The starting design is a 69-residue minibinder modelled against NADPH-dependent 7-cyano-7-deazaguanine reductase from a Planctomycetota bacterium.

Target sequence: MARARSSAQTSKSTSRTGKHLPSATLGKRRDTPFTYAPKLLEAVPLSTSREFVCDRMWVSNNCLRFTSLCPVTGQPDWADIYLNYIPATQLVESKSFKEYLGSFRMHGDFHEDVCRIICDDLVRLLAPRYLEVIGQFDSRGSIAIWPFVQYAEPSDEAMQKLLSDRLSGYAPGKYAPQYPRTV

Starting binder: GEELARELLRRFGEDESVRELAEFDIRFAEELPDEFESEEELELLIRMWIEYFAEKQGNEELARWLAEQ

Co-folded model of the target and the binder:
């Protein structure tokens, strides 16, 4: 069991009773927060308020309790999603990333395609030097699927070498960041 | 909320997916995870998941019961 530490906002809603299958009306009122929405993503430029000597960095954003839907069975698929990247000029804004990942909750796609979509959306937004997305989906039917998706800026020779080295050094199924899991 | 999850477990808990979703709701009943903006949002999502699952599996008994809640 795990818990995110980002700030929370509240919204108001009402429950419904009585009417058989009013899902079209209810869904219309409630679908926006859970409907795939790449436009929720926001970028923040790296600060230029001072000159940094140390200007090359890895940034990791780890999303616990990611969900999407199996397109065949309709069951929710649970995952941890790990974003690791080396920015060029832009960082993903963390609240927007949380909201963006939340937009997958009613989105039906295979685990591999979910990770490819996330990687593509982030690359389009950020134009990073290097970016990878690792999904670690919980097992279903005794199978756990862990896609590893990479991108490096094509004209960046150092990052192209990093991409090759990272791929060669990746032991499938051995990515295990350590962080606390709370109640 | 939590009452719905307990009834789901009692009536439909033999279904692994229903049990998983109900237990998820109970686990977070006292402390809402940061990725949800409100308890109502979490409960709406869980209800939407179970309704969608019932439709995909053709479980008309579960779907009817949920519509009455």
């Amino acid at each position: 069991m795990a818990r995110a530490r980002s700030s929370a906002q509240t919204s108001k809603s009402t429950s419904r009773t009585g009417k058989h299958l009013p899902s079209a009306t209810l869904g219309k009122r409630r679908d926006t927060p859970f409907t795939y929405a790449p436009k929720l993503l926001e970028a923040v430029p790296l600060s230029t308020s001072r000159e940094f000597v140390c200007d090359r960095m890895w940034v990791s954003n780890n999303c616990l309790r990611f969900t999407s839907l199996c397109p065949v069975t309709g069951q929710p698929d649970w995952a941890d999603i790990y974003l690791n990247y080396i920015p060029a000029t832009q960082l993903v804004e963390s609240k927007s990333f949380k909201e963006y990942l939340g937009s997958f909750r009613m989105h039906g796609d295979f685990h591999e395609d979910v990770c490819r979509i996330i990687c593509d959306d982030l690359v389009r937004l950020l134009a990073p030097r290097y970016l990878e997305v690792i999904g670690q989906f919980d097992s279903r039917g005794s199978i756990a699927i862990w896609p590893f998706v990479q991108y490096a800026e094509p004209s960046d020779e150092a990052m192209q070498k990093l991409l090759s080295d990272r791929l060669s050094g990746y032991a499938p199924g051995k990515y295990a960041p350590q962080y606390p899991r709370t109640v | 909320g939590e009452e719905l999850a307990r009834e789901l477990l009692r009536r439909f808990g033999e279904d692994e997916s229903v049990r998983e979703l109900a237990e998820f709701d109970i686990r977070f009943a006292e402390e809402l995870p940061d990725e949800f903006e409100s308890e109502e949002e979490l409960e709406l999502l869980i209800r939407m998941w179970i309704e969608y699952f019932a439709e995909k599996q053709g479980n008309e008994e579960l779907a009817r019961w949920l519509a009455e809640q």

The binder meets the target mainly through its second and third helices. On helix 2, L21 and F24 rest against target P76 and W78, while E20 and E35 form salt bridges with target R140 and R65. On helix 3, L45 and M48 cover target F34 and M106, W49 reaches target T67 and its neighbours, and Y52, F53, K56 and Q57 follow the target stretch from L69 to Q75. All structures and binding effects here are computed predictions, so experiments might show something different.

Each trial edits the current lead, the best design so far, which at first is the starting design.

Trial 1. What does D25L, on helix 2, do to binding?

Prediction: Predicted affinity increases greatly, and this design becomes the current lead. Neither aspartate nor leucine makes a lasting target contact here. The binder shifts, bringing its E20 against target Q75 and its F24 against target T67. Leucine favors helices more than aspartate does and may steady helix 2, but the contacts alone do not explain the gain.

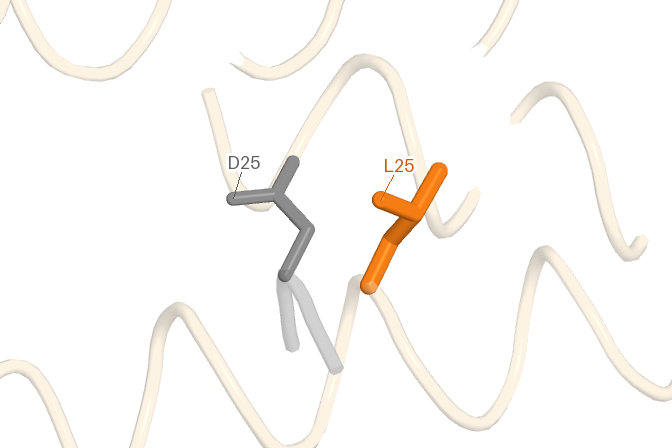
D25L is shown with the old side chain in gray and the new in orange; target residues, blue in close-ups, are too distant to appear here. The close-ups each come from a single predicted structure, whose polar contacts are dashed; the text follows the consensus of the predictions, so the two can differ.

Trial 2. How does the binder fare with S17A+F24K+K56R?

Prediction: It is a poorer predicted binder, so the edits are dropped. A17 keeps the backbone hydrogen bond to target Q75, and R56 still bonds to the backbone of target P71, though it packs less widely. K24 trades the phenyl ring's packing on target T67, P76 and W78 for hydrogen bonds to Q75 and the P76 backbone. Losing that ring is a plausible cause, although no edit is tested alone.

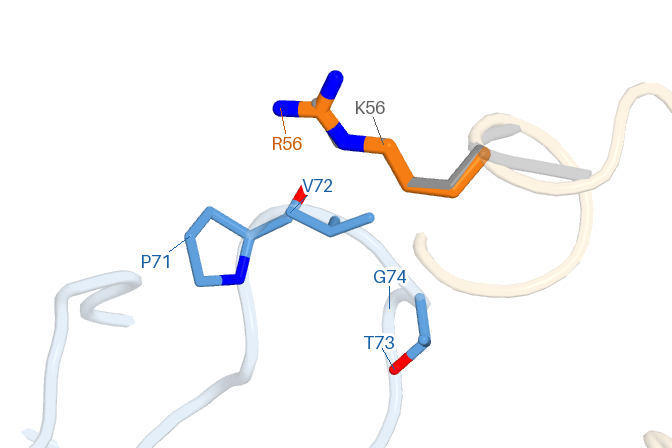
K56R is shown beside target P71, V72, T73 and G74.

Trial 3. What follows from F53H, on helix 3?

Prediction: The edit is predicted to weaken binding, and F53 stays. Phenylalanine lies against target G74 and Q75, whereas histidine, in a shifted pose, touches only Q75. Glycine leaves its backbone exposed, and the larger, less polar ring probably covers that flat surface better.

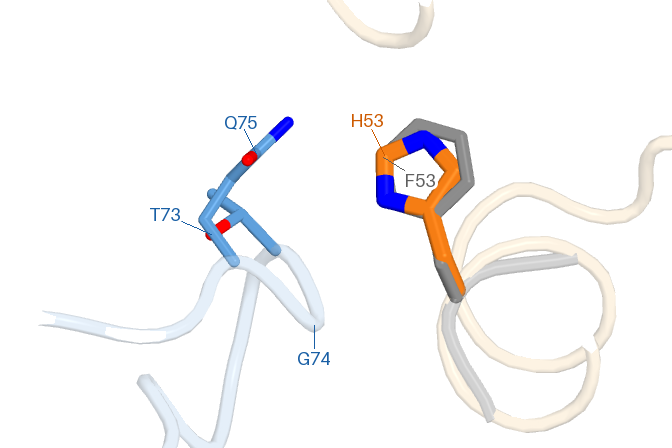
F53H is shown with target T73, G74 and Q75.

Trial 4. What is the effect of F28W+Y52A+E55V?

Prediction: Predicted binding is weaker, and the current lead stands. Y52 spans target L69, G74 and M106, but alanine only grazes M106. As the pose shifts, W28 keeps target W78 and exchanges R105 for T67, while position 55 has no stable contact either way. Removing the tyrosine ring likely leaves a gap under helix 3, though the bulkier W28 may also contribute.

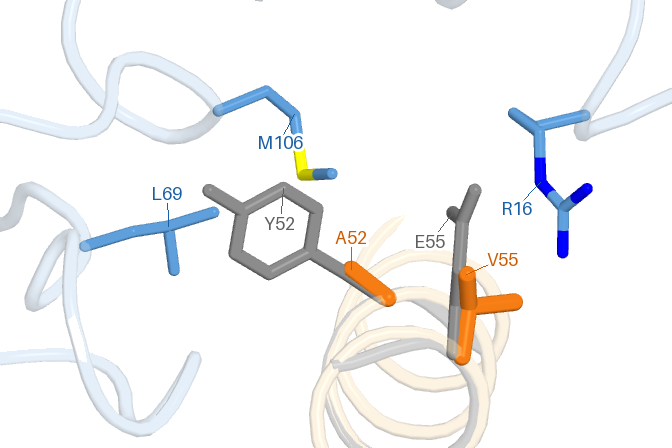
Y52A and E55V appear with target R16, L69 and M106.

Trial 5. How does E20T+W49Q+K56L compare with the current lead?

Prediction: Predicted affinity decreases, and none of the edits is kept. T20 loses the salt bridge to target R140. Q49 preserves tryptophan's hydrogen bond to the target R105 backbone but no longer packs against T67 or R105. L56 touches target T73 while giving up P71 and G74. Keeping a hydrogen bond may not make up for losing a broad ring, but the losses cannot be separated here.

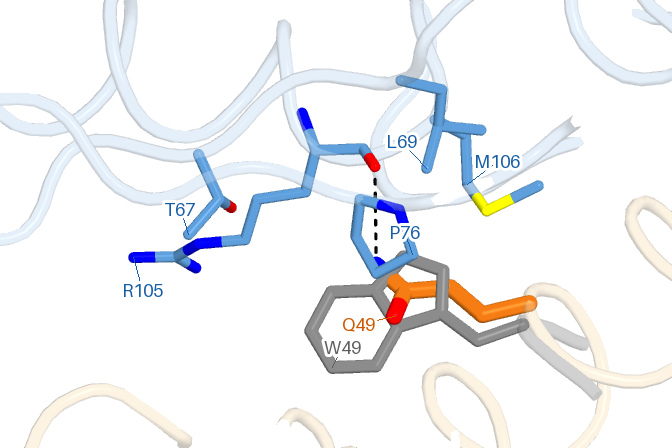
W49Q is shown among target T67, L69, P76, R105 and M106.

Trial 6. What happens when E35D shortens an acidic side chain on helix 2?

Prediction: Predicted binding is about the same, so E35 remains. Glutamate lies against target K98 and forms a salt bridge with R105, and aspartate forms salt bridges with both. This basic patch seems to accept a negative charge at either length.

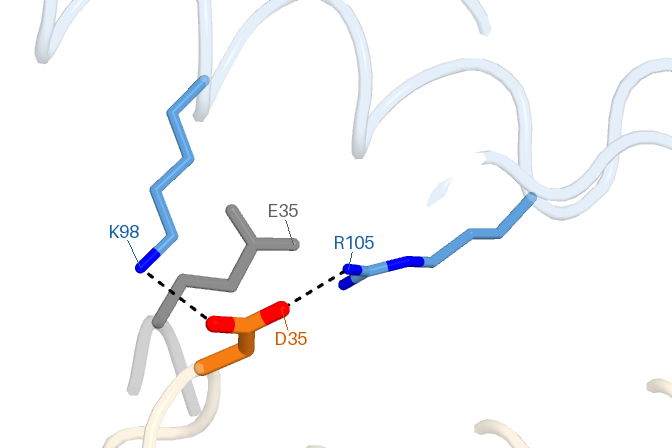
E35D is shown near target K98 and R105.

Trial 7. What does L32A+E55K+K56V do?

Prediction: The combination is predicted to improve binding and becomes the current lead. V56 gives up lysine's hydrogen bond to the target P71 backbone but stays against T73 and G74, so that bond appears dispensable. A32 just brushes target R65, and K55 has no regular partner. Elsewhere, binder F28, E31 and W49 gain packing on target T67, W78 and P76, respectively, while F28 and W49 stop packing against target R105. The benefit may lie in this rearrangement, and no single edit can claim it.

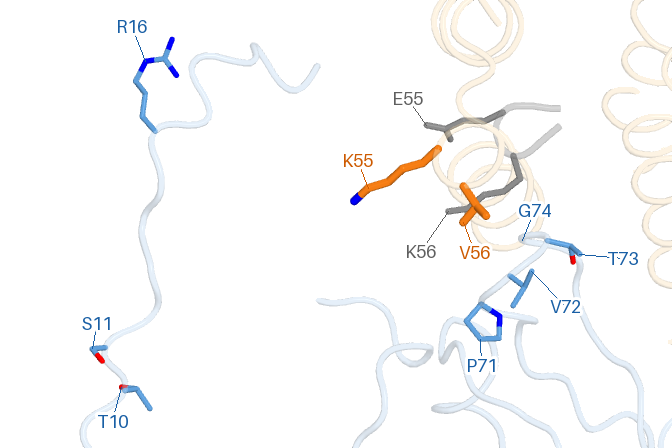
K56V and E55K appear with target T10, S11, R16 and P71 through G74.

Trial 8. How does E14D, in a binder loop, affect the design?

Prediction: Predicted affinity hardly changes, and the edit is not adopted. Neither residue holds a target contact. The pose moves, with target R105 packing against binder W49 instead of F36, but the length of this acidic side chain seems unimportant.

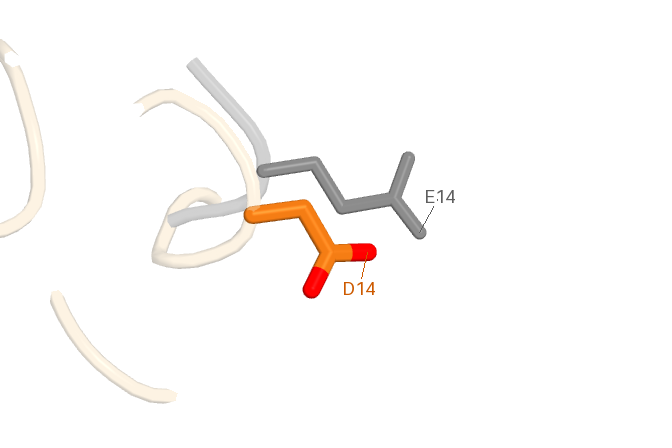
E14D is shown with no target residue near enough to draw.

Trial 9. What comes of S17T, on helix 2?

Prediction: The result is a comparable predicted binder, and S17 is retained. Both residues make a backbone hydrogen bond with target Q75. Threonine's extra methyl group finds no new partner, which may be why it matters so little.

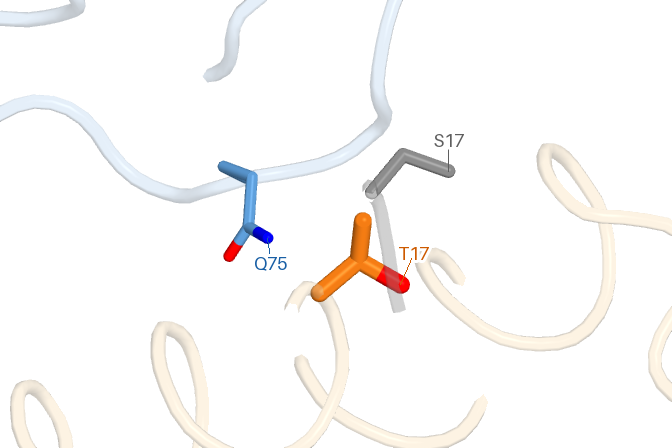
S17T is shown next to target Q75.

Trial 10. What if F28M replaces a ring on helix 2 with a flexible chain?

Prediction: This is predicted to impair binding and is set aside. F28 contacts both target T67 and W78, while methionine keeps only W78. Binder E31 also loses its contact with that tryptophan. A flat, rigid ring probably bridges these target strand residues better.

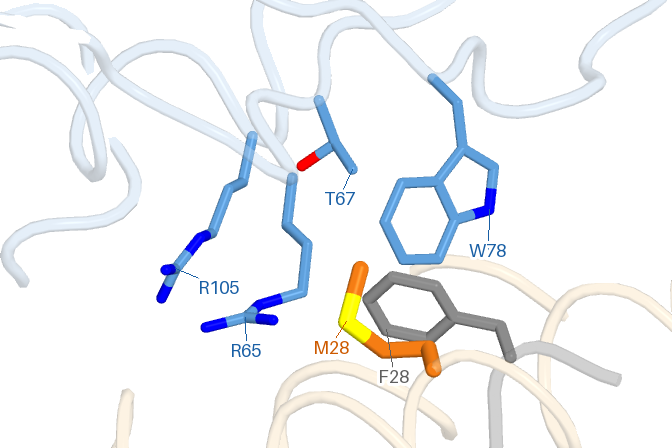
F28M appears with target R65, T67, W78 and R105.

Trial 11. How does the design respond to E14D+S17N+M48E?

Prediction: Predicted binding is weaker, leaving the current lead in place. D14 makes no lasting contact and is neutral on its own, and N17 keeps the backbone hydrogen bond to target Q75. M48 lies against target F34 and M106, but glutamate loses F34. A charge on this nonpolar patch is the likeliest cause, though M48E is not isolated.

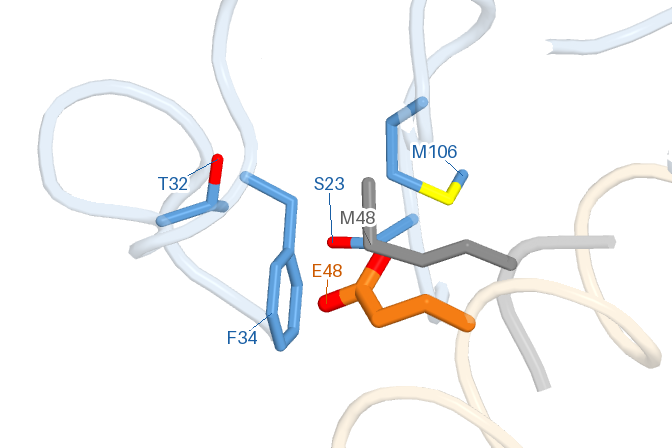
M48E is shown with target S23, T32, F34 and M106.

Trial 12. What is the outcome of F28L?

Prediction: Predicted affinity decreases, so F28 stays. Like methionine, leucine touches target W78 but misses T67. Binder E31, F36 and L45 also lose contacts with target W78, F34 and M106, respectively. Together, these replacements suggest that nonpolar character is not enough at position 28 and that the ring's shape and reach matter.

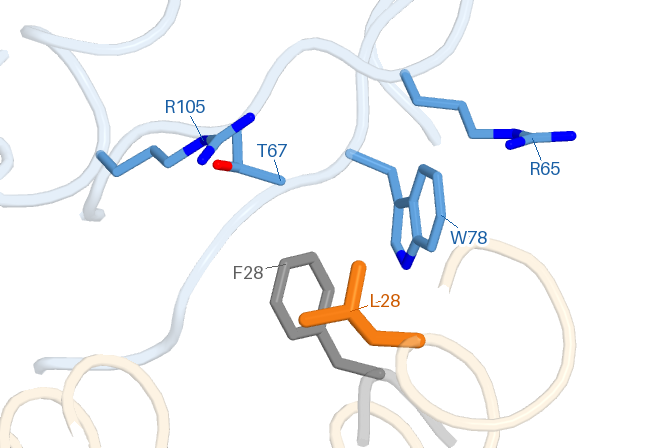
F28L is shown beside target R65, T67, W78 and R105.

Trial 13. What does L45Q, on helix 3, change?

Prediction: It gives a poorer predicted binder and is discarded. Leucine fits among target F34, R105 and M106, whereas glutamine retains only R105. The pose shifts, and binder E41 also comes away from target F34. A polar amide is probably a poor match for the aromatic ring and methionine side chain there.

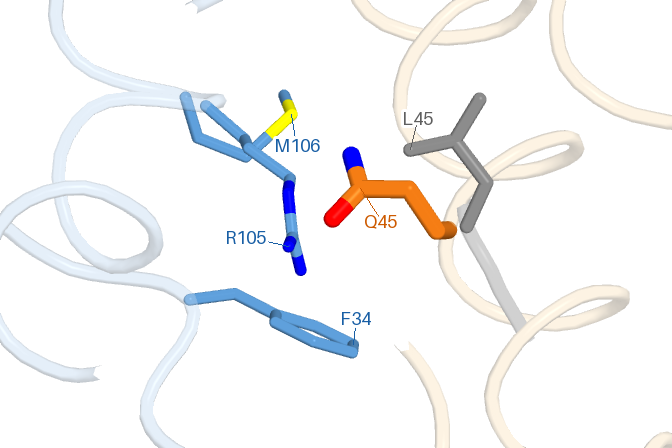
L45Q appears with target F34, R105 and M106.

Trial 14. What happens with the smaller side chains of L45A+M48V?

Prediction: Predicted affinity decreases sharply, and both edits are dropped. L45 and M48 each touch target F34 and M106, but A45 reaches only F34 and V48 only M106. Binder E41 loses target F34 as well, and binder W49 loses target T67. Both replacements are nonpolar, so the patch appears to need side-chain volume too, though each edit's share is unknown.

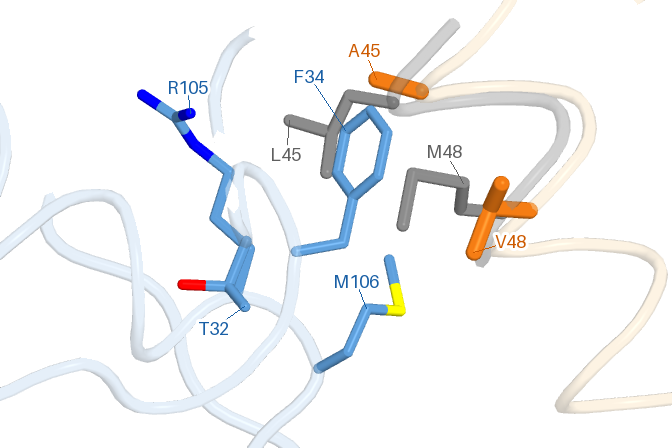
M48V and L45A are shown with target T32, F34, R105 and M106.

Trial 15. How does L44Q, also on helix 3, fare?

Prediction: Predicted binding is essentially unchanged, and L44 is kept. Leucine rests on target F34, while glutamine only skims target P33 and F34. The same substitution is costly at binder position 45, which suggests that position 44 lies at the more forgiving rim of the patch.

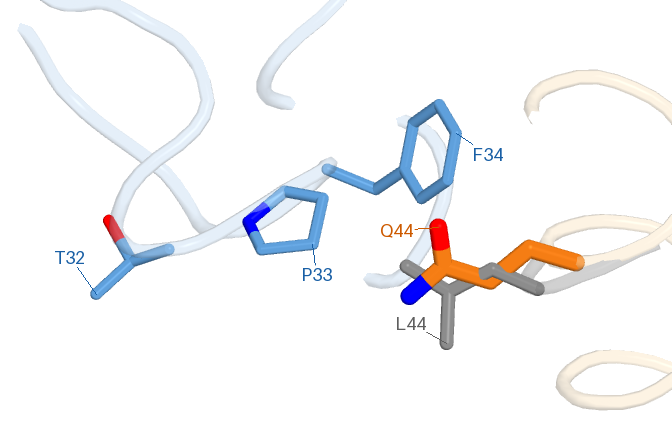
L44Q is shown near target T32, P33 and F34.

Trial 16. What results from F36N+E41V+W49M?

Prediction: These edits are predicted to weaken binding greatly and are not carried forward. No reliable bound arrangement emerges, so the new contacts cannot be described. In the current lead, F36 and E41 touch target F34, while W49 lies across target T67, L69, P76 and M106 and hydrogen-bonds to the R105 backbone. Methionine's side chain cannot donate that bond, and asparagine lacks phenylalanine's ring, so several supports may be lost together.

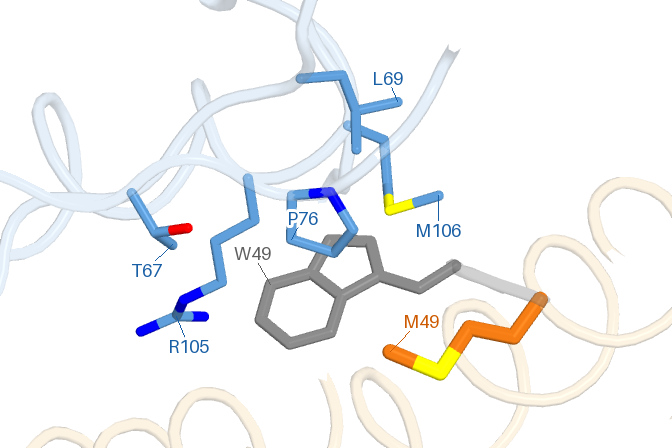
W49M appears with target T67, L69, P76, R105 and M106.

Trial 17. What is the effect of E30R+P33G, both on helix 2?

Prediction: Predicted binding is stronger, and this design becomes the current lead. Neither position contacts the target consistently, before or after. Nearby, binder A32 now settles against target R65, and binder W49 regains packing on target R105. Replacing a rigid proline may let the end of the helix adjust, but the charge reversal could also matter, and the effect appears indirect.

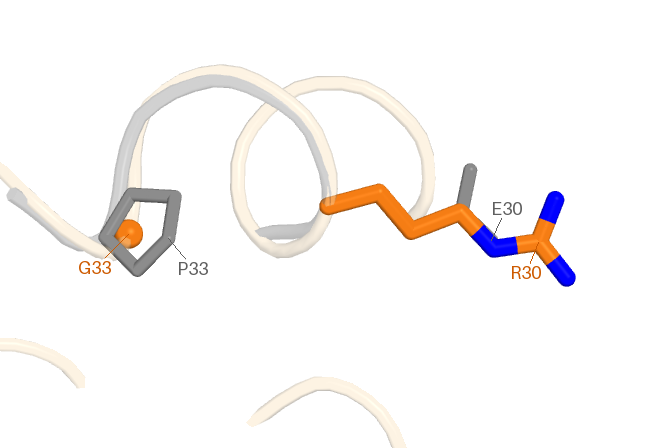
E30R and P33G are shown with no target residue close enough to include.

Trial 18. What happens with the larger rings of F36W+L45F?

Prediction: The design is a far poorer predicted binder, and the current lead is retained. Binder F36, in the loop between helices 2 and 3, and L45 both touch target F34. W36 holds no target contact, F45 keeps only target R105, and binder E41 loses target F34 too. The added bulk probably fits badly around that ring, although either edit could be responsible.

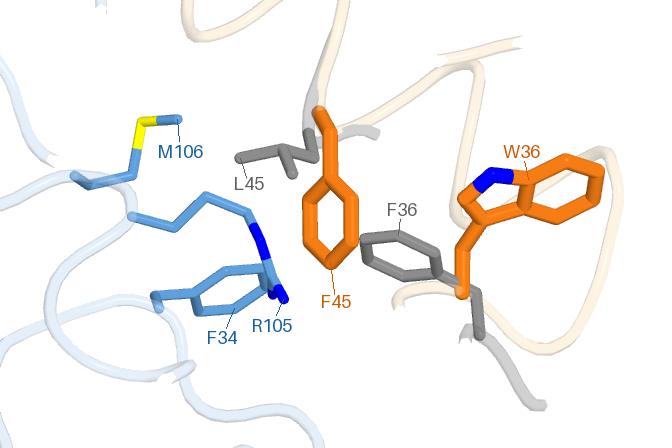
L45F and F36W are shown with target F34, R105 and M106.

The best design overall comes from trial 17 and carries D25L+E30R+L32A+P33G+E55K+K56V. Its predicted binding is far stronger than that of the starting design, and its interface is modelled with confidence.

Final binder: GEELARELLRRFGEDESVRELAEFLIRFAREAGDEFESEEELELLIRMWIEYFAKVQGNEELARWLAEQ

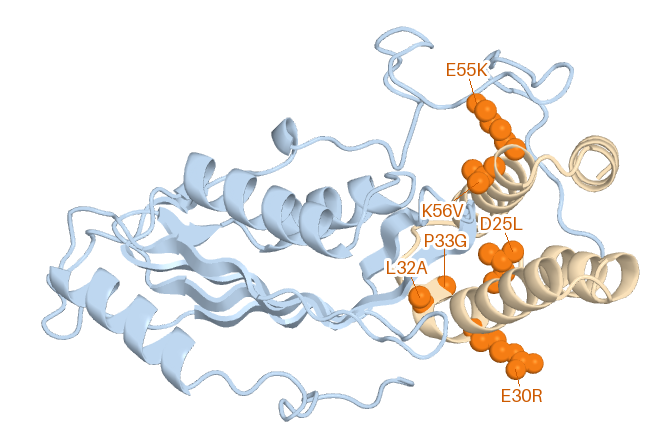
The whole final complex shows the target in pale blue and the binder in pale orange, with side chains that differ from the start as orange spheres.

For this target, the predictions favor closely fitted nonpolar and aromatic side chains at the centre of the interface. Binder L45 and M48 suit the patch around target F34 and M106, and phenylalanine at binder position 28 bridges target T67 and W78. Binder F53 covers target G74 and Q75. Evidence from combined edits also supports keeping binder F24 against target P76 and W78, F36 against target F34, Y52 over target L69, and W49 with its broad packing and hydrogen bond to the target R105 backbone.

Around this centre, the favored design pairs acidic E20, D34 and E35 with target arginines, and aspartate serves about as well at position 35. Binder positions 14, 17 and 44 tolerate the single edits tried, and valine is accepted at 56. The predicted gains come mostly from positions with little direct contact, most clearly leucine at 25. The predictions argue against replacing the interface rings with smaller or more polar groups, and against making the side chains around target F34 and M106 polar, shorter or bulkier, except at the rim.